# Designing a minibinder for a DUF1273 protein

The target is a DUF1273 domain-containing protein from a Clostridiales bacterium.

Target sequence: MIEHDLPALIKNETCAVTGHRTLKENFDRKKLDGKFTEIIEKEYKYFLVGMALGFDTECFLSLERLRKKFTDIKIVAVIPCVDQAAKFPPEERKEYNRMLTSADYIAAEKRTYFKNCMLIRNNFLVENSSYLLAYYDGESKKGGTYYTVSRAKKLGVITENIY

Starting binder: SELERLRREAEAEIARLERALGGRPSPELERLRKLASDFDFFIFIQEKLGYSDSEYREVVRGLRARLRRIRRGARRVERELRAAA

Predicted starting complex, target first:
């Protein structure tokens, strides 16, 4: 069970992110910064990040940069299992741990990996947000990101794919 | 451990601020308490899984920065309290 203290009434100020673990060669970090700036200016204050490699990591880094200017935003690390980064390459695991010290909140499953822990984490993102910024190839219709976006749409969460 | 020492320092800052407030409600105190409580997560990871030497150094450095944030926040609240008196 993901342990957290986020109150339900913050949902309409909460943006979540989801996306591929591999980024296209032309991934544009300035464009990502611009997108989050737009979302912040629409009064989103909480940003839920699943801490995976790829898009999640880039979102965390972008939000860290922006928090220097928009000091009232909060970055929430949502951890599917405590050993999430066990198989990350060494430099990525070091950065993962640094990012966790920087997060404003940690919402974590305290158990190690178990079947469906990633799905439970993805459900947490959708159930606790009203905006989902996504990065995925929408044509493949498979994988964790696809299902997360599909669930968000069914729940009336605003979705935007920036692939 | 260094993580446990840092947690105790963060807890001491919160306790000092609580005494200065004398039971007055403070949204900023609540926020600072949350920042301090996250030290428990990092200690939990150290005990359950362990950190490599380089990971441990990064975590210690990050938590020292968090402690500085807590101290600055606490001093700001204390100054505001004195100004209102």

All structures and binding outcomes here are computed predictions, not measurements.

## 1. Positions 42 and 48

We begin with two swaps in the binder's second helix: F to M at position 42 and K to V at position 48. In the starting design, our reference, F42 rests against target L100, T101 and I106, and K48 against target V82. Does this variant weaken or strengthen the association?

Prediction: It weakens it greatly. M42 reaches only L100. V48 still touches V82, but binder I45 and L49 no longer do. Despite a few new contacts elsewhere, thinner packing at both sites may explain the loss.

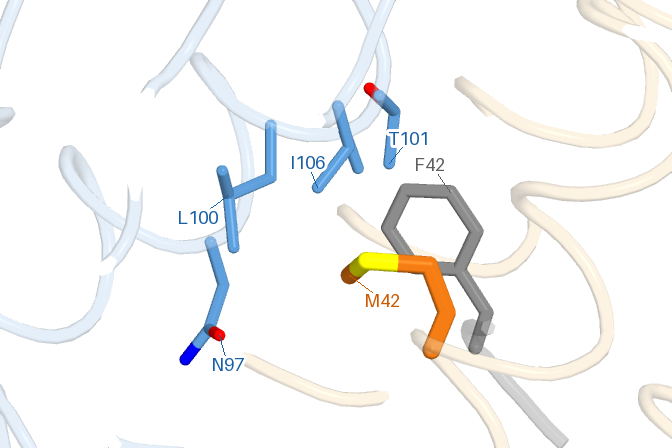
F to M at position 42, with the old side chain gray, the new one orange, and target N97, L100, T101 and I106 blue. Throughout, dashed lines are the polar contacts of just the one model drawn; the discussion ignores those that don't recur across predictions.

## 2. Positions 34 and 48

Now take K to H at position 34, with K to V at position 48. Binder K34 lies against target D5 and Y105, and K48 against V82. How does this variant bind compared with the reference?

Prediction: It binds more weakly. H34 keeps Y105 but loses D5, and V48 has no lasting contact. Shorter, largely uncharged histidine is probably a poorer partner for the acidic D5, though either swap could be responsible.

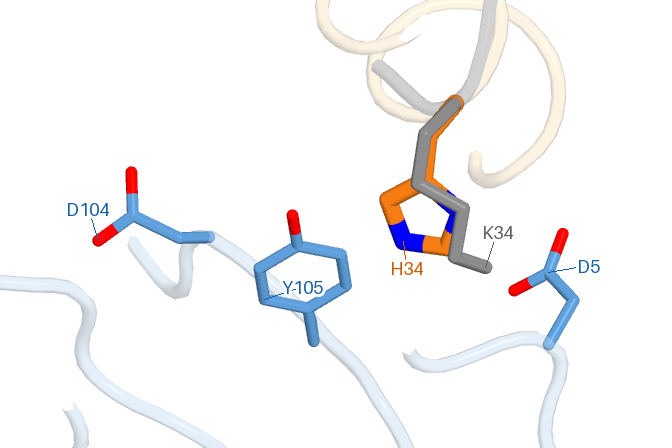
K to H at position 34, near target D5, D104 and Y105.

## 3. Positions 31, 42 and 51

The swaps are R to Y at position 31, F to M at position 42 and Y to F at position 51. Binder R31 sits near the similarly charged target K74, F42 covers L100, T101 and I106, and Y51, in a loop, touches target N97. Is this a worse binder than the reference?

Prediction: Yes, much worse. The variant finds no reliable placement on the target, so we have no contacts from which to assign blame.

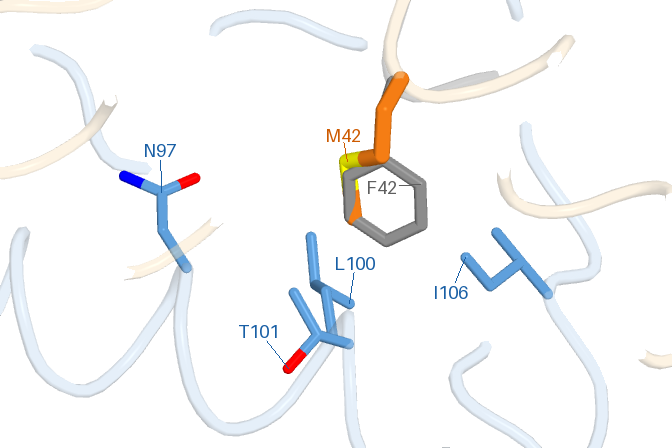
F to M at position 42, overlaid on the reference pose beside target N97, L100, T101 and I106.

## 4. Positions 34 and 42

Next we pair K to H at position 34 with F to M at position 42. The original residues touch target D5 and Y105, and L100, T101 and I106, respectively. Does the pair weaken or strengthen binding?

Prediction: It weakens it sharply. Again the binder's position is uncertain. Disturbing two contact sites on one helix may be too much for this design.

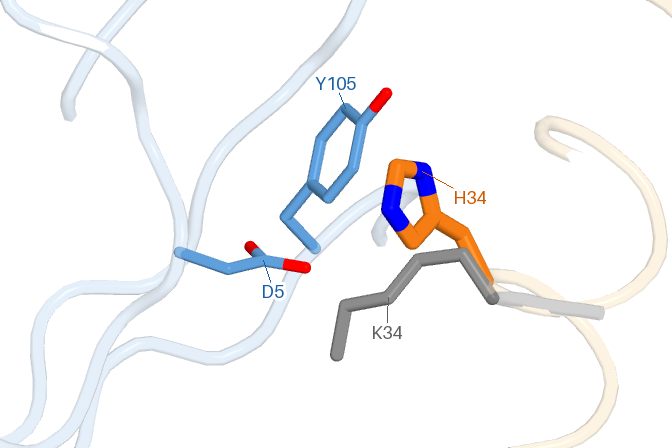
K to H at position 34, overlaid on the reference pose beside target D5 and Y105.

## 5. Positions 15 and 31

Consider A to R at position 15 and R to Y at position 31. Binder A15, in the first helix, has no stable target contact, while R31 faces the positive target K74. How does binding compare with the reference?

Prediction: It is far tighter. Y31 packs against target K74, D104 and Y105 and hydrogen-bonds to D104. Binder L35 also reaches D104, and binder R66 and R69 gain hydrogen bonds to the target backbone. R15 stays off the interface, so the likelier cause is tyrosine replacing repulsion with ring packing and a hydrogen bond, although it is never tested alone. Both swaps enter the reference.

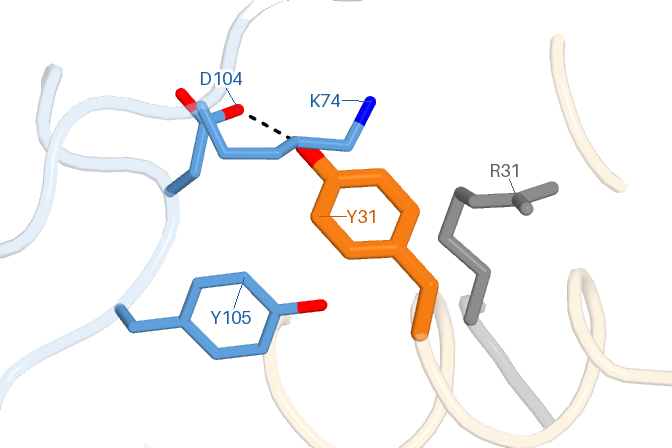
R to Y at position 31, among target K74, D104 and Y105.

## 6. Positions 48, 58 and 69

Three swaps preserve charge: K to R at position 48, E to D at position 58 and R to K at position 69. Binder K48 touches target V82, and E58, in the third helix, touches K94. Binder R69 sits near the positive target R67, forms a salt bridge with D104 and hydrogen-bonds to the S102 backbone. Is this a worse binder?

Prediction: No, it binds about the same. R48 leaves V82, and K69 keeps the salt bridge without the backbone bond, while D58 gains a salt bridge to K94. Gains and losses may cancel. The reference stays.

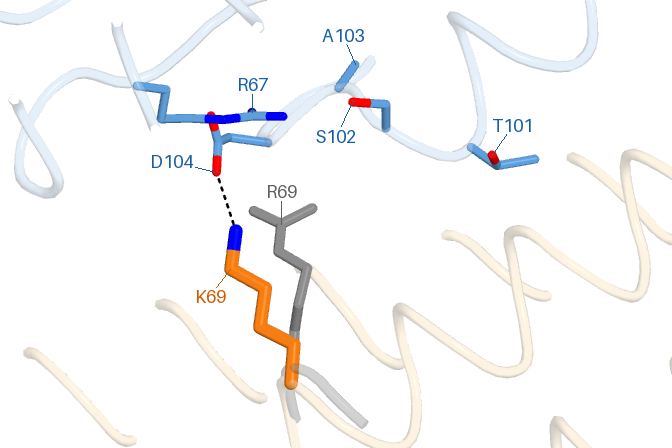
R to K at position 69, near target R67, S102 and D104.

## 7. Positions 55, 58 and 66

Here we try E to W at position 55, E to Y at position 58 and R to W at position 66. Binder E55 touches target R93 and K94, forming a salt bridge with R93, and E58 touches K94. Binder R66 hydrogen-bonds to the backbone of target L100, T101 and A103. Do the aromatics weaken or strengthen the association?

Prediction: They weaken it severely. No dependable bound arrangement emerges. Bulky rings probably make poor substitutes for charged side chains on this polar surface.

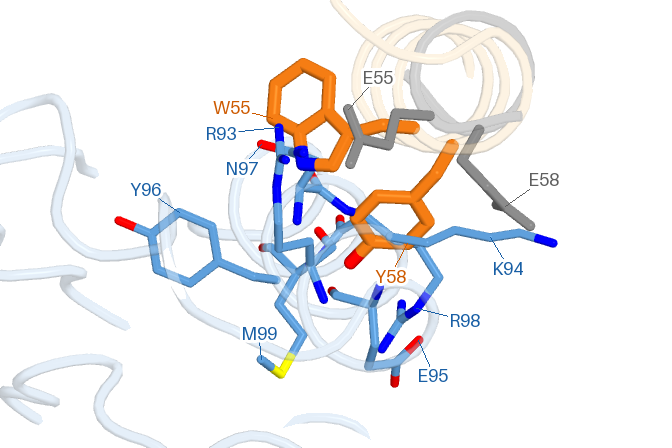
E to W at position 55 and E to Y at position 58, overlaid on the reference pose along target R93 to M99.

## 8. Positions 38, 42 and 44

Take D to G at position 38, F to M at position 42 and F to Y at position 44. Binder D38 touches target I106 and lies near another acid, target D5. Binder F42 covers target L100, T101 and I106, and F44 touches K110. How does this variant bind relative to the reference?

Prediction: It binds more tightly. G38 only grazes I106, and the repulsion with D5 is gone. M42 packs against N97, L100 and T101, while Y44 adds V82 and a hydrogen bond to the K110 backbone. M42 has appeared in three much weaker variants, so its effect seems to depend on its surroundings. We cannot credit one swap, and all three enter the reference.

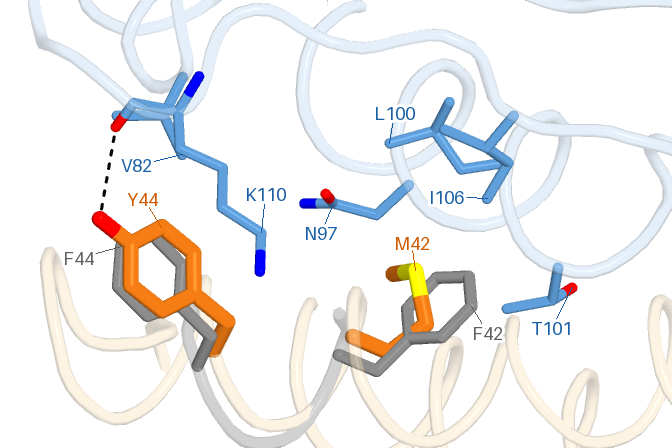
F to M at position 42 and F to Y at position 44, with target V82, N97, L100, T101, I106 and K110.

## 9. Positions 34, 35 and 69

The swaps are K to E at position 34, L to M at position 35 and R to L at position 69. Binder K34 now forms a salt bridge with target D5, L35 touches target D104, and R69 bonds to D104 and the S102 backbone. Is the result a worse binder?

Prediction: Yes, it binds worse. E34 still touches D5 and Y105 but puts acid beside acid, while M35 and L69 lose their hold. Giving up two salt bridges is a plausible cause.

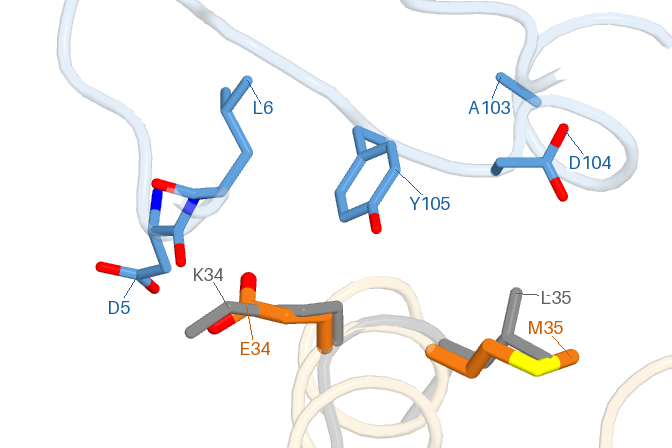
K to E at position 34 and L to M at position 35, near target D5, D104 and Y105.

## 10. Positions 55, 66 and 69

Now try E to D at position 55, R to S at position 66 and R to P at position 69. Binder E55 engages target R93 and K94, R66 bonds to the backbone of T101 and A103, and R69 to S102 and D104. Does this weaken or strengthen binding?

Prediction: It weakens it greatly. D55 keeps the R93 salt bridge but loses K94, S66 bonds only to T101, and P69 has no steady partner. Binder K34 also loses its salt bridge. The shorter side chains probably lack reach, and proline may distort the helix.

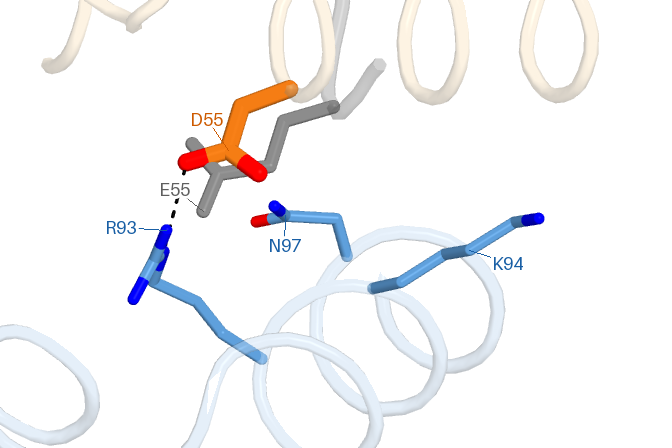
E to D at position 55, beside target R93, K94 and N97.

## 11. Positions 55 and 69

Consider E to Q at position 55 and R to N at position 69. The original residues form salt bridges with target R93 and D104, respectively. How does the variant compare with the reference?

Prediction: It binds more weakly. Q55 merely rests against R93, and N69 makes no lasting contact. Neutral amides cannot form salt bridges, which suggests that charge matters at one or both positions.

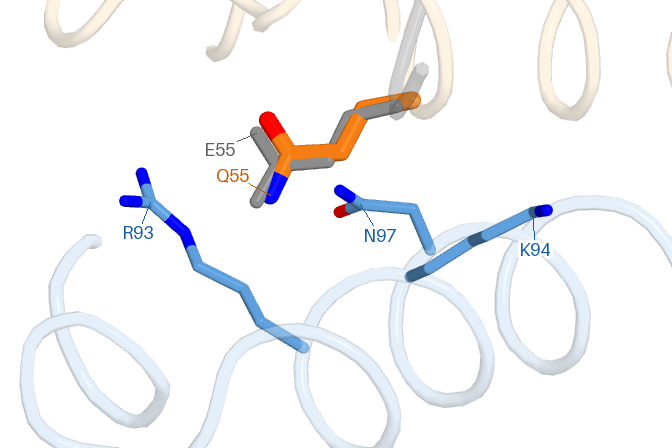
E to Q at position 55, beside target R93, K94 and N97.

## 12. Positions 58 and 63

Next come E to D at position 58 and L to H at position 63. Binder E58 lies against target K94 and R98, and L63 against T101. Is this a worse binder?

Prediction: Yes, far worse. D58 forms a salt bridge with K94 and H63 still touches T101, but binder M42 loses T101 and R69 loses its bond to S102. Since D58 is tolerated in variant 6, suspicion falls on histidine, whose polar ring may fit poorly in leucine's place.

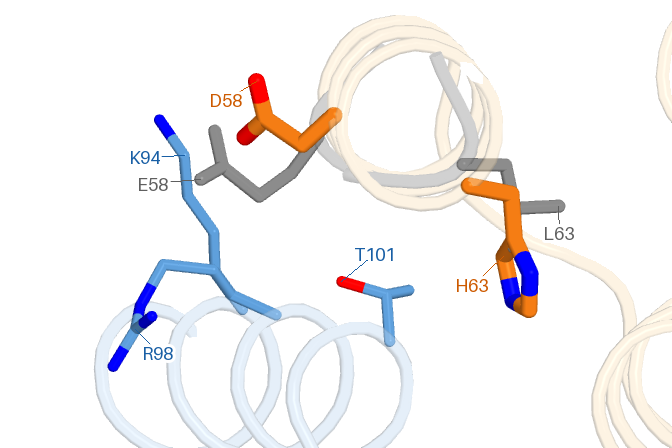
E to D at position 58 and L to H at position 63, with target K94, R98 and T101.

## 13. Positions 34 and 51

We try K to F at position 34 and Y to Q at position 51. Binder K34 touches target Y105 and pairs with D5, while Y51 packs against target N97. Do these swaps weaken or strengthen the association?

Prediction: They weaken it. F34 spreads over target D5, L6, P7 and Y105 but cannot form the salt bridge, and Q51 only brushes N97. The extra packing apparently fails to cover those losses.

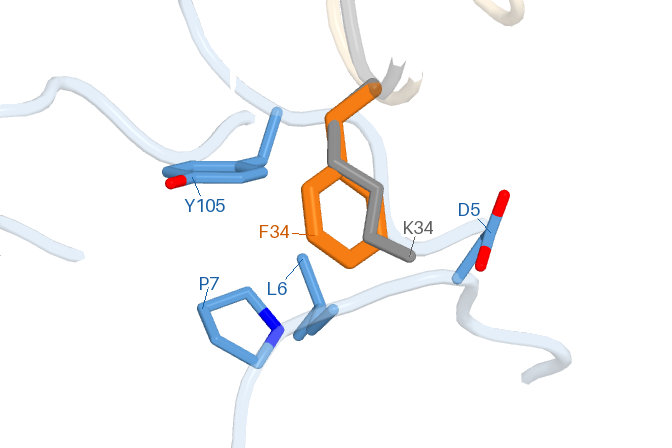
K to F at position 34, against target D5, L6, P7 and Y105.

## 14. Positions 37 and 63

Take S to H at position 37 and L to H at position 63. Binder S37 just grazes target D5, and L63 rests on T101. How does binding compare with the reference?

Prediction: It is much weaker. H37 packs against D5 and H63 keeps T101, but binder Y31 loses target K74 and D104, including its hydrogen bond. The added bulk may shift the binder. Both variants carrying H63 fare badly, though neither isolates it.

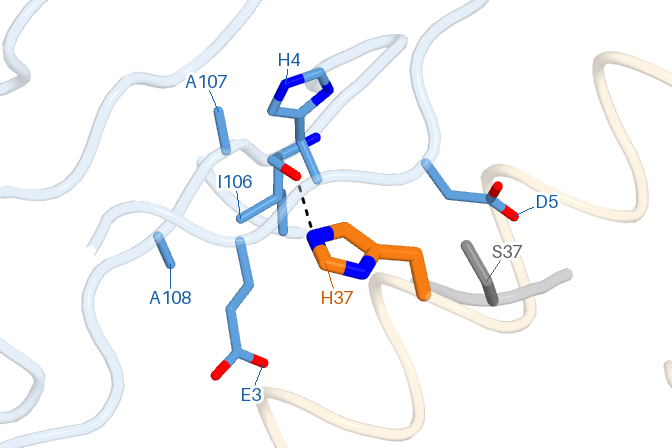
S to H at position 37, near target H4, D5 and I106.

## 15. Positions 44 and 58

The swaps are Y to A at position 44 and E to D at position 58. Binder Y44 touches target V82 and K110 and bonds to the K110 backbone, while E58 touches K94 and R98. Is this a worse binder?

Prediction: No, it binds about the same. A44 hardly reaches V82, but D58 forms a salt bridge with K94, and binder K48 and L49 pick up target V82 and A86. Either these gains compensate or Y44 contributes little. We keep the reference.

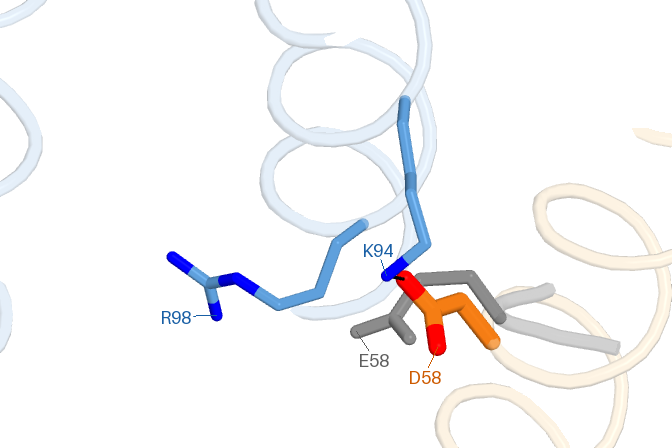
E to D at position 58, beside target K94 and R98.

## 16. Positions 31 and 55

Consider Y to R at position 31 and E to W at position 55. Binder Y31 packs against target K74, D104 and Y105 and bonds to D104, while E55 pairs with R93. Does this variant weaken or strengthen binding?

Prediction: It weakens it drastically. The model cannot place the binder with confidence. Restoring a positive charge near K74 while removing the partner of R93 probably undermines two separate anchors.

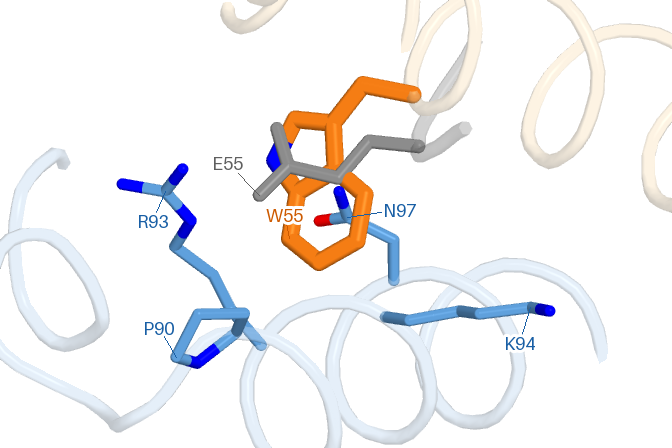
E to W at position 55, overlaid on the reference pose near target P90, R93, K94 and N97.

## What does this target want?

The best design is variant 8, which adds G38, M42 and Y44 to the R15 and Y31 of variant 5. It is predicted to bind far better than the start, with a confidently modelled interface.

Final binder: SELERLRREAEAEIRRLERALGGRPSPELEYLRKLASGFDFMIYIQEKLGYSDSEYREVVRGLRARLRRIRRGARRVERELRAAA

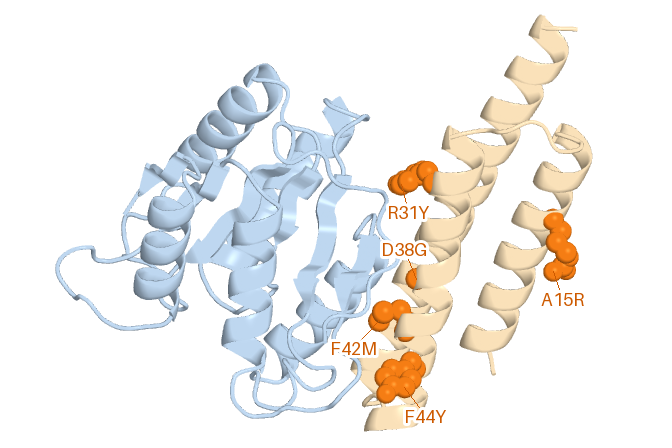
The final complex, with the target pale blue, the binder pale orange and side chains that differ from the start as orange spheres.

On the binder's second helix, the predictions favor tyrosine at 31 against target K74, D104 and Y105, lysine at 34 for target D5, and no acid at 38. Binder F41, M42 and L49 supply nonpolar packing across target V82, L100 and I106, although methionine is favored only in this combination. Binder Y51 covers target N97, and position 44 seems forgiving.

On the third helix, they favor glutamate at 55 for target R93, either acid at 58 for K94, leucine at 63 against T101, arginine at 66 for the target backbone, and a positive side chain at 69 for D104.

Judging from swaps made in combination, they disfavor arginine at 31, histidine at 63, bulky aromatics in place of the third helix's charged residues, and giving up the salt bridges at 34, 55 and 69.